The target was nicotinamidase 1 from Arabidopsis thaliana.

Target sequence: MANHETIFDQLKKQIPVDEEEPLILNRDSSVGLVIVDVVNGFCTIGSGNMAPTKHNEQISKMVEESAKLAREFCDRKWPVLAFIDSHHPDIPERPYPPHCIIGTEESELVPALKWLESEDCATLRRKDCINGFVGSMESDGSNVFVDWVKEKQIKVIVVVGICTDICVFDFVATALSARNHGVLSPVEDVVVYSRGCATFDLPLHVAKDIKGAQAHPQELMHHVGLYMAKGRGAQVVSKISFET

Starting minibinder sequence: SEEIEAKIEELYALLQVERELLNEAIARYQATGDKEAYDAKLREYNEITAELRRRIDELEAAR

Structure prediction before any mutation:
């Protein structure tokens, strides 16, 4: 055991993600929670083309941790924004198969988070693209996410959801750019809660038999997603604590 | 038990069949613009899959 080292273990040494000190939150933290795409279409076994086909521990853990964190925020009346992937059936999202179609269970929050629909602290935003920042744009040029940050006076954004290296990363990277460009005041920090993030698994041997599919090794891509987010200036933490 | 697990697997296979039928309805809608036909298939899909999910949940709880 001590000398058995996977290829993934070797790659992790080359691209280390040194998680920061636990994030400690209190009433003065001015923090908001962003939940990215924790919907049946990505998280609930058998709920469509993009859902897991069998139990997936990383996804199940992410759902559990996201729901726990959302409860902590809502109990404190701290703001929550949940992005919900929502596509019209006549507008395909290349290169993906149809998924999270409006009016299906796929485009609904997972059971563990459905209670957010009745919470005053929660804002639910349907989006029709990978990037939640872009998906927050309105036809008049306003941005629901930017407005939410300003209205709630958020200085720290905590991000959870799926997929670590896709929708989560796109949002985090864009939010950091928007902060640096001066259009996301008063945000100072973007924090990725690693236990509250997951990605999907498509092993190489499976992908080879599917026309047009790209292999997606889950543990590697999750790690790379966290690494890239940290490289863009996000904090990556594995523990969040609450103080009075 | 093996019987419960086999039934759960069968129900997941039926969910997949229903999803494939919805995919076909989406493709037809994109090709024809027939929203009424699509809406009817969507309602049928939602009714069937909700029942299948309910049965899965019952079996999972009994496991």
């Amino acid at each position: 055991m001590a000398n058995h080292e996977t290829i993934f273990d070797q790659l992790k040494k080359q691209i280390p993600v040194d998680e920061e000190e636990p994030l400690i939150l209190n009433r003065d933290s001015s923090v908001g929670l962003v939940i990215v795409d924790v919907v049946n279409g990505f998280c609930t076994i058998g709920s469509g083309n993009m859902a897991p086909t069998k139990h997936n521990e990383q996804i199940s853990k992410m759902v559990e941790e996201s729901a726990k964190l959302a409860r902590e925020f809502c109990d404190r009346k701290w703001p929550v924004l949940a992005f919900i992937d929502s596509h019209h059936p006549d507008i395909p999202e290349r290169p993906y198969p149809p998924h999270c179609i409006i009016g299906t269970e796929e485009s609904e929050l997972v059971p563990a988070l459905k209670w957010l629909e009745s919470e005053d602290c929660a804002t639910l935003r349907r989006k029709d693209c990978i990037n939640g920042f872009v998906g927050s744009m309105e036809s008049d040029g306003s941005n629901v996410f930017v407005d939410w940050v300003k209205e709630k006076q958020i200085k720290v954004i905590v991000v959870v959801g799926i997929c670590t290296d896709i929708c989560v990363f796109d949002f985090v990277a864009t939010a950091l750019s928007a902060r640096n460009h001066g259009v996301l005041s008063p945000v100072e920090d973007v924090v990725v809660y690693s236990r509250g993030c997951a990605t999907f698994d498509l092993p190489l041997h499976v992908a080879k038999d599917i026309k047009g599919a790209q292999a997606h090794p889950q543990e590697l891509m999750h790690h790379v997603g966290l690494y890239m987010a940290k490289g863009r200036g996000a904090q990556v933490v594995s523990k969040i604590s609450f103080e009075t | 038990s093996e019987e419960i697990e086999a039934k759960i697997e069968e129900l997941y296979a039926l969910l997949q069949v229903e999803r494939e039928l919805l995919n076909e309805a989406i493709a037809r809608y994109q090709a024809t613009g027939d929203k009424e036909a699509y809406d009817a298939k969507l309602r049928e899909y939602n009714e069937i899959t909700a029942e299948l999910r309910r049965r899965i949940d019952e079996l999972e709880a009994a496991r």

However plausible they appear, the structures and binding effects described here were all computed rather than measured.

## Mutant 1

Together, R19Q, N23A and Y29F had no clear effect on predicted binding, and the starting design remained the parent sequence. On helix 1, Q19 gave up arginine's salt bridge to target E106 and hydrogen-bonded to the target backbone at G46 instead of P98. A23 lost the hydrogen bond to target N49, while F29 still lay against target P89 and D90. The lost bonds therefore seemed dispensable or compensated.

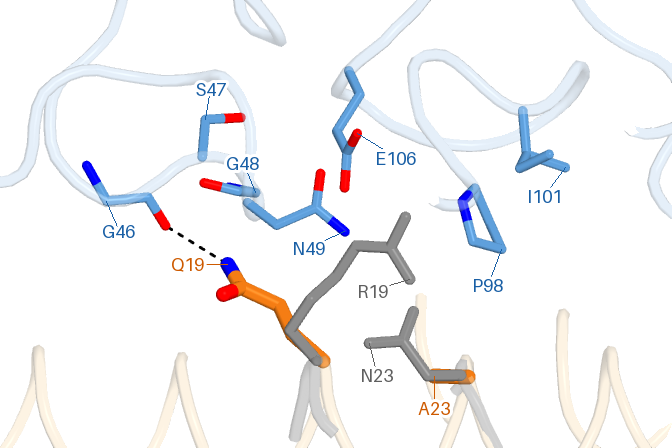
R19Q and N23A near target G46, N49, P98 and E106, with old side chains gray, new ones orange and target residues blue. Only one of the repeated predictions is pictured each time, with dashes for its possible hydrogen bonds; only those that persist from model to model count as bonds in the text.

## Mutant 2

With R19H, I26W and T49H in place, the binder was predicted to bind far worse. It could not be placed reliably, so its new contacts were unknown. I26 had rested against target P89, P98 and I101, a nonpolar patch that may not accommodate tryptophan.

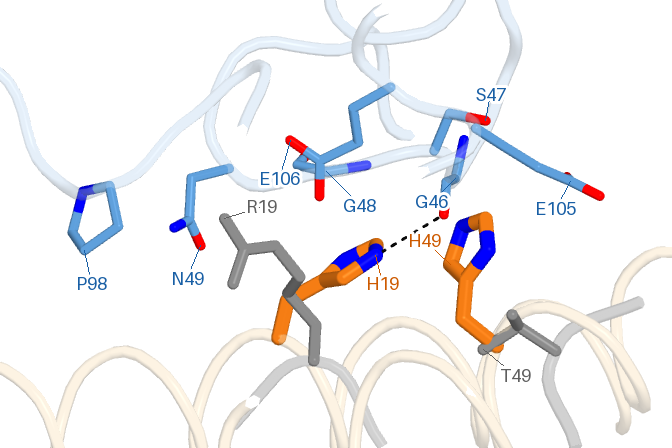
R19H and T49H near target G48, N49, E105 and E106.

## Mutant 3

Once R19N, I26W and N46Q were introduced, modelled binding became much looser. The binder sat differently, with W26 against target P92, P97 and P98 and hydrogen-bonded to the backbone of target Y96. N19 touched only target N49, and Q46 on helix 2 lost the bond to the backbone of target G103. The bulky indole may have found its contacts at the expense of others.

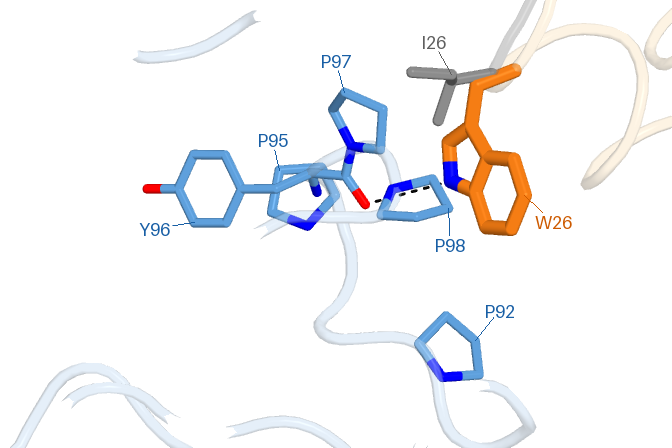
I26W near target P92, Y96, P97 and P98, with the old binder superimposed on the new pose.

## Mutant 4

N23A, Y29F and R55A gave a binder expected to hold far more loosely than the parent sequence. No dependable complex emerged. The first two swaps had been tolerated alongside R19Q, and R55 had no stable target contact, so the contacts did not explain the loss.

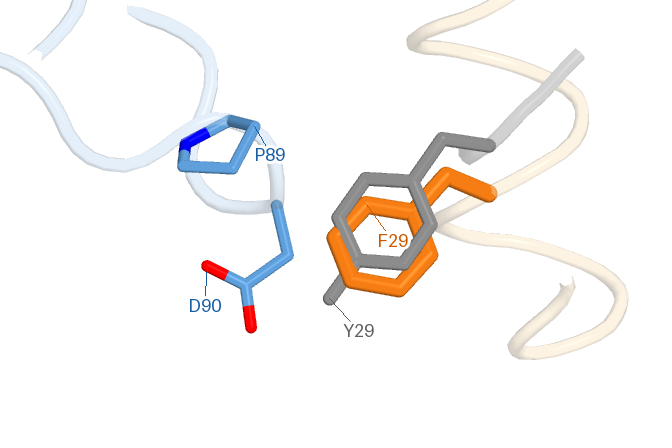
Y29F beside target P89 and D90.

## Mutant 5

E2A, R19Q and E20A were slightly favorable for predicted binding, and this mutant became the parent sequence. Q19 still leaned on target G48 and N49, without arginine's links to target P98 and E106. Binder positions 2 and 20 engaged the target neither before nor after. The salt bridge again looked unnecessary, although no new contact accounted for the gain.

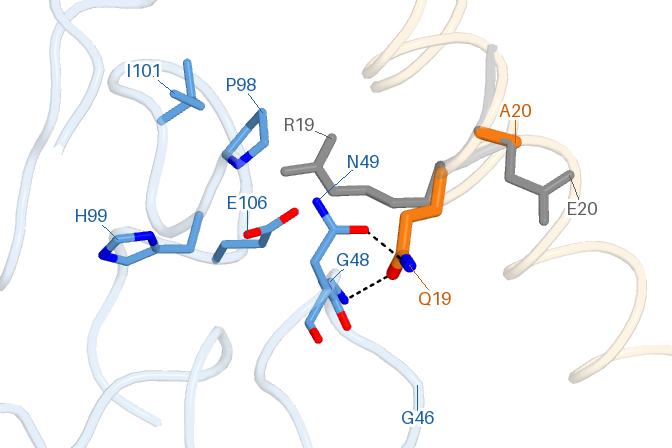
R19Q and E20A with target G48, N49, P98 and E106.

## Mutant 6

Carrying Q19R, A20E, Q30R and A62L, the binder was predicted to bind about the same, and the swaps were not kept. R30 preserved glutamine's hydrogen bond to the backbone of target P89 and its contact with target D90, and also reached target P92. R19 bonded to the backbone of target G48, but N23 lost its bond to target N49, perhaps offsetting the additions.

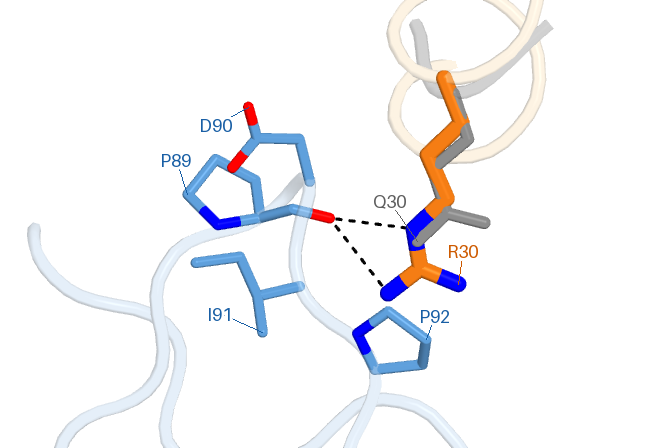
Q30R beside target P89, D90 and P92.

## Mutant 7

After E18M, Q19R, Q30R and A61E were made, modelled binding stayed much as before, and the parent sequence was retained. R19 recovered its salt bridge to target E106 and its bond to the backbone of target P98, while R30 again reached target P92. M18 and E61 formed no lasting contacts. The cost of stripping water from charged groups may have cancelled the added interactions.

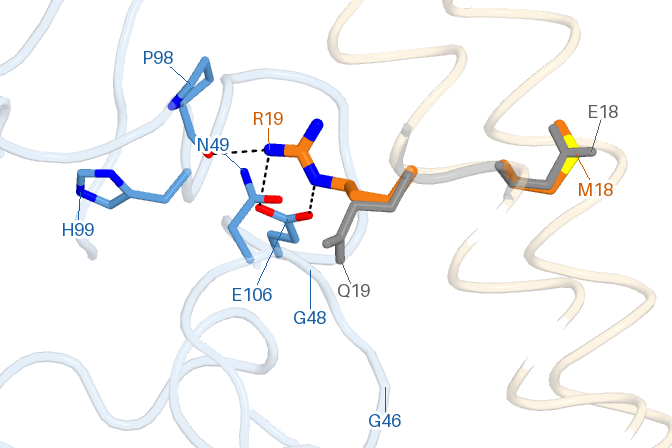
Q19R and E18M with target G48, N49, P98 and E106.

## Mutant 8

L15N, I26L, Y29F and R53H left predicted binding far looser than that of the parent sequence. The binder's placement was uncertain. R53 on helix 2 had hydrogen-bonded to the backbone of target I45, which histidine may be too short to reach, although the helix 1 swaps could also have contributed.

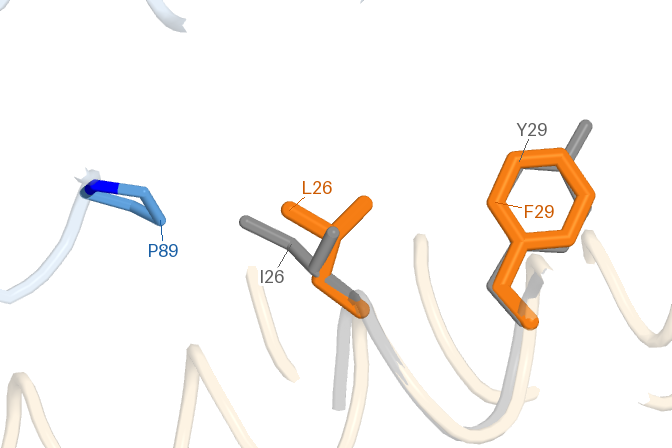
I26L and Y29F near target P89, with the old binder superimposed on the new pose.

## Mutant 9

Y12M, Y29E, N46H and R53T were computed to be strongly unfavorable. No trustworthy binding mode was found. The swaps replaced the rings lying against target I45, G46, P89 and D90, along with both helix 2 residues that bonded to the target backbone. E29 may also have been repelled by target D90.

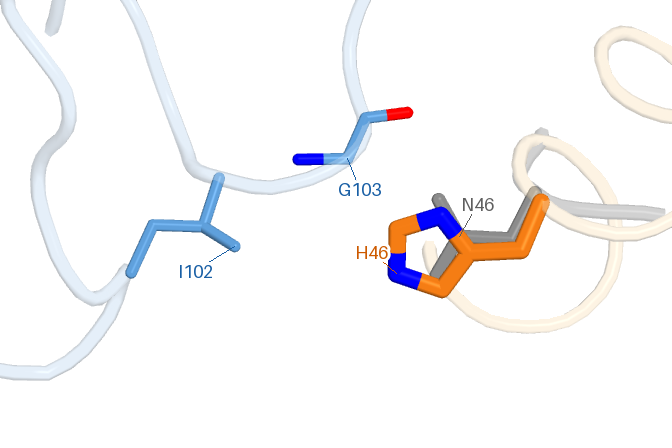
N46H near target I102 and G103, with the old binder overlaid on the new pose.

## Mutant 10

With L22S, N23F, I26Y and R53K, the binder was expected to bind far worse. Its position on the target was unresolved. Phenylalanine could not reproduce the hydrogen bond from N23 to target N49, and two new rings may have crowded helix 1 against the target's loops.

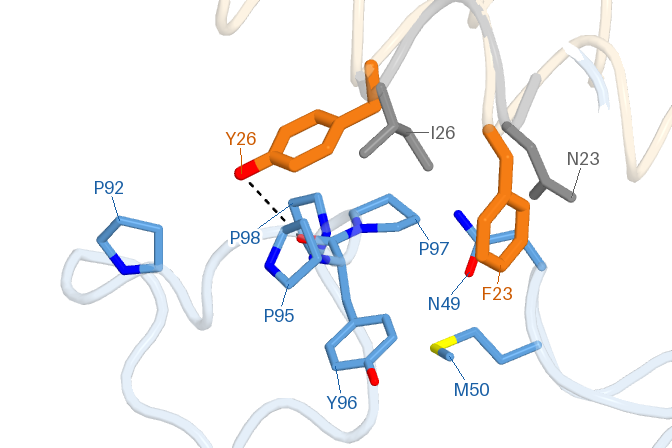
I26Y and N23F near target N49, P92 and P98, with the old binder overlaid on the new pose.

## Mutant 11

Once L22N, I26L and Q30R were introduced, predicted binding loosened greatly. L26 kept isoleucine's partners, and R30 traded target D90 for P92. N22 lost leucine's light contact with target T104, and binder Y45, Y12 and Q19 lost packing against target T104, G46 and N49, respectively. New hydrogen bonds to target G46 and D90 apparently did not make up for the poorer fit.

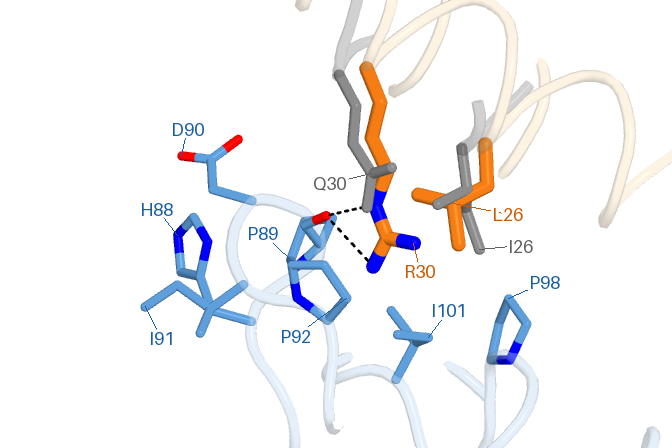
Q30R and I26L near target P89, P92, P98 and I101.

## Mutant 12

E18Q, L21K and Y45H gave slightly tighter predicted binding than the parent sequence and were carried forward. H45 only grazed target T104, where tyrosine had packed, and Y12 lost contact with target G46. Binder positions 18 and 21 remained without stable partners, so the contacts left the gain unexplained.

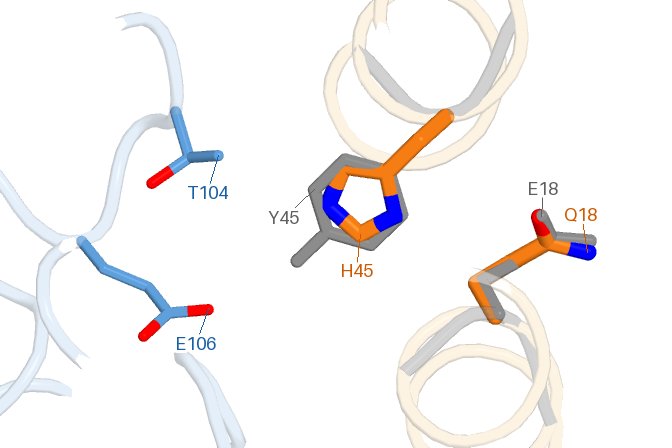
Y45H and E18Q with target T104 and E106.

## Mutant 13

Q30R, H45F and E51A were slightly unfavorable in the prediction and were set aside. F45 restored packing against target T104, R30 added target P92, and binder position 51 stayed out of contact. The added contacts did not explain the decline, but showed that a fuller interface need not fare better.

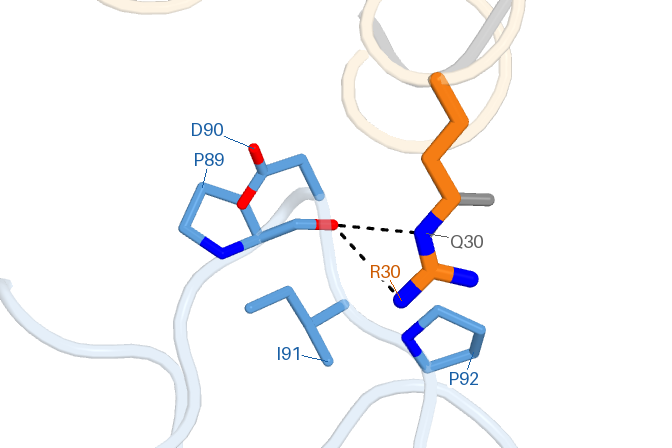
Q30R alongside target P89, D90, I91 and P92.

## Mutant 14

With Y12L, L22Q, I26W and R53H in place, the binder was predicted to bind far worse. No reliable arrangement was obtained. R53 had both bonded to the backbone of target I45 and formed a salt bridge with target E105, roles that a short, mostly neutral histidine would fill poorly. W26 may again have been too bulky.

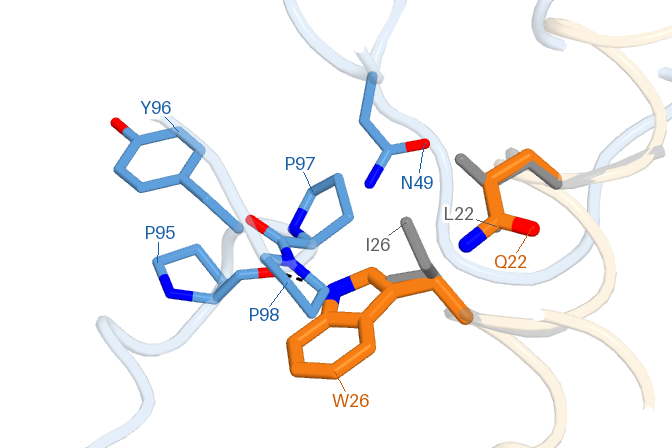
I26W and L22Q near target N49, Y96 and P98, with the old binder superimposed on the new pose.

## Mutant 15

After K7E, L22F, Q30R and E47R were made, modelled binding was tighter, and this mutant became the parent sequence. F22 settled against target T104, which leucine had only brushed. R30 added target P92, I26 lost target P89, and binder positions 7 and 47 still had no stable contacts. Since earlier mutants with Q30R had brought no gain, the broader nonpolar surface of F22 was a plausible contributor, though it was never tested alone.

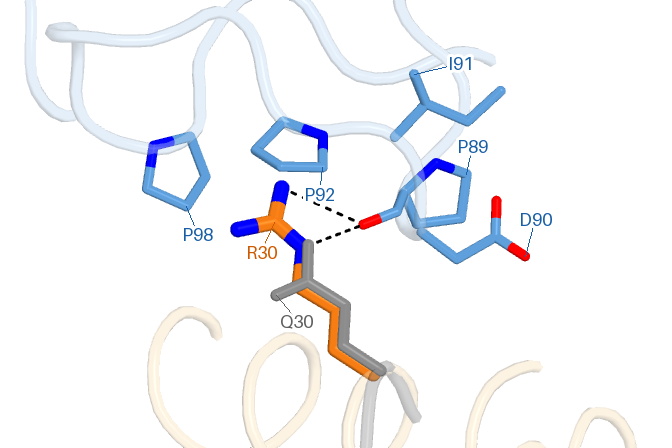
Q30R with target P89, D90, P92 and P98.

## Mutant 16

F22N, N23S, Y29N and L42M produced a binder expected to hold much more loosely than the parent sequence. It could not be positioned with confidence. Small polar amides had replaced the rings resting on target T104, P89 and D90, probably removing useful packing.

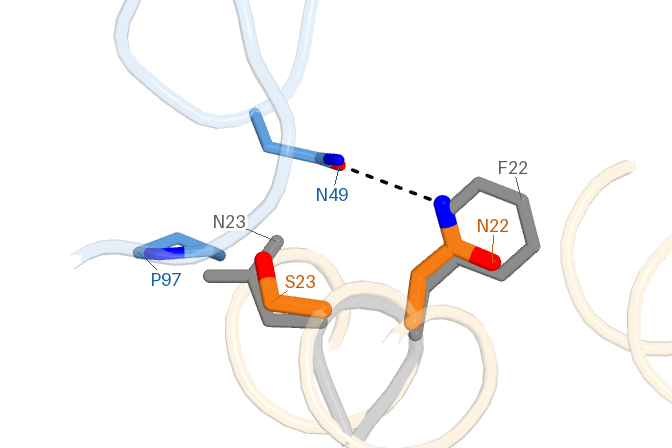
N23S and F22N near target N49 and P97, with the old binder overlaid on the new pose.

## Mutant 17

F22T, Y38V and N46Y were strongly unfavorable for predicted binding. The geometry of the complex was uncertain. T22 and V38 may have been too short to reach target T104 and P89, and the much larger Y46 was unlikely to preserve asparagine's bond to the backbone of target G103.

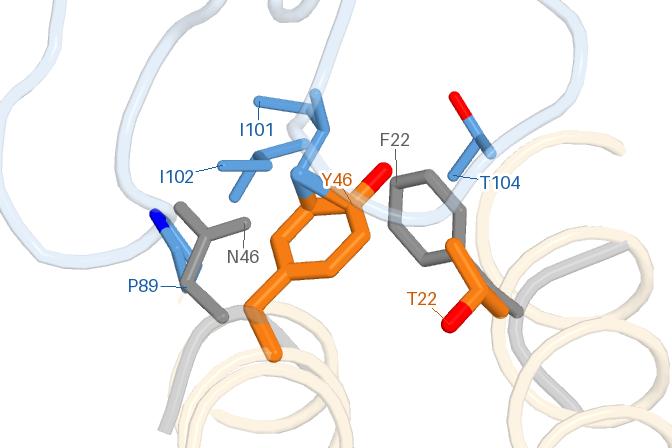
N46Y and F22T near target P89, I101, I102 and T104, with the old binder superimposed on the new pose.

## Mutant 18

Carrying A20R, A40V and E51A, the binder was predicted to bind about the same, and the parent sequence stood. None of these positions contacted the target consistently before or after, which probably explained their tolerance, although Y12 regained contact with target G46.

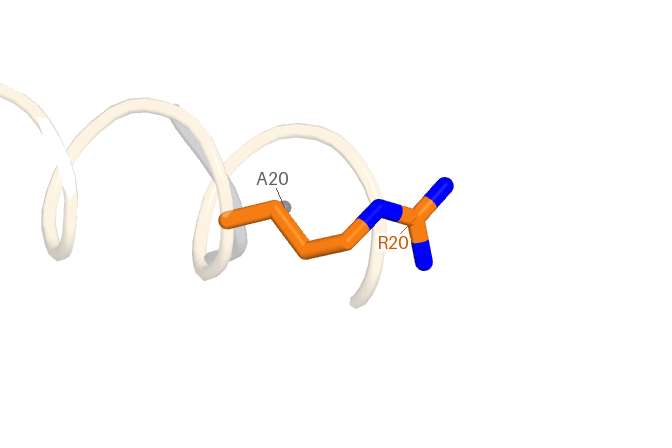
A20R, with no target residue near enough to be drawn.

## What the predictions favored

The best design was mutant 15, which differed from the start by E2A, K7E, E18Q, R19Q, E20A, L21K, L22F, Q30R, Y45H and E47R. It was predicted to bind far better than the starting design, through a confidently modelled interface.

Final sequence: SAEIEAEIEELYALLQVQQAKFNEAIARYRATGDKEAYDAKLREHNRITAELRRRIDELEAAR

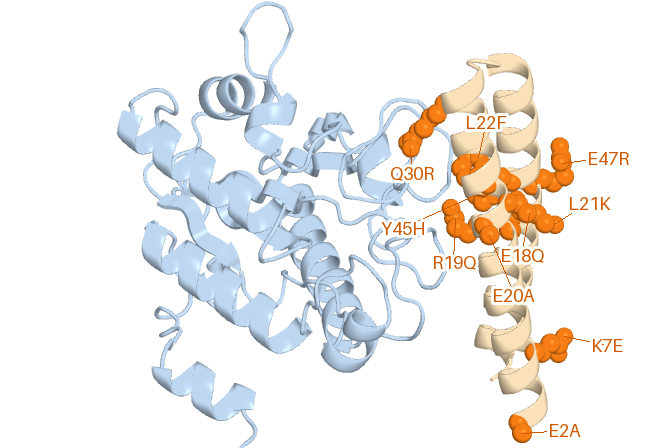
The final complex, with the target pale blue, the binder pale orange and side chains that differ from the start as orange spheres.

The predictions favored nonpolar packing against the target's loops. Binder Y12 covered target I45, F22 covered target T104, and Y29 and Y38 met target P89, while the compact, branched I26 fitted against target P98 and I101. Hydrogen-bond donors of suitable reach completed the interface. Binder N46 bonded to the target backbone at G103, and the longer R30 and R53 did so at P89 and I45. R53 also paired with target E105, and N23 with target N49.

Not every contact appeared necessary. On the binder, glutamine sufficed at position 19 and histidine at 45, while arginine at 30 had no consistent advantage over glutamine. By contrast, every mutant that replaced binder I26, N46 or R53, put a polar residue at 22, or removed the ring at 12, 29 or 38 was predicted to bind far worse. These swaps always came in combination, so their individual costs remained uncertain, but the predictions favored avoiding them and keeping the aromatic contacts, the isoleucine and the hydrogen bonds to the target backbone.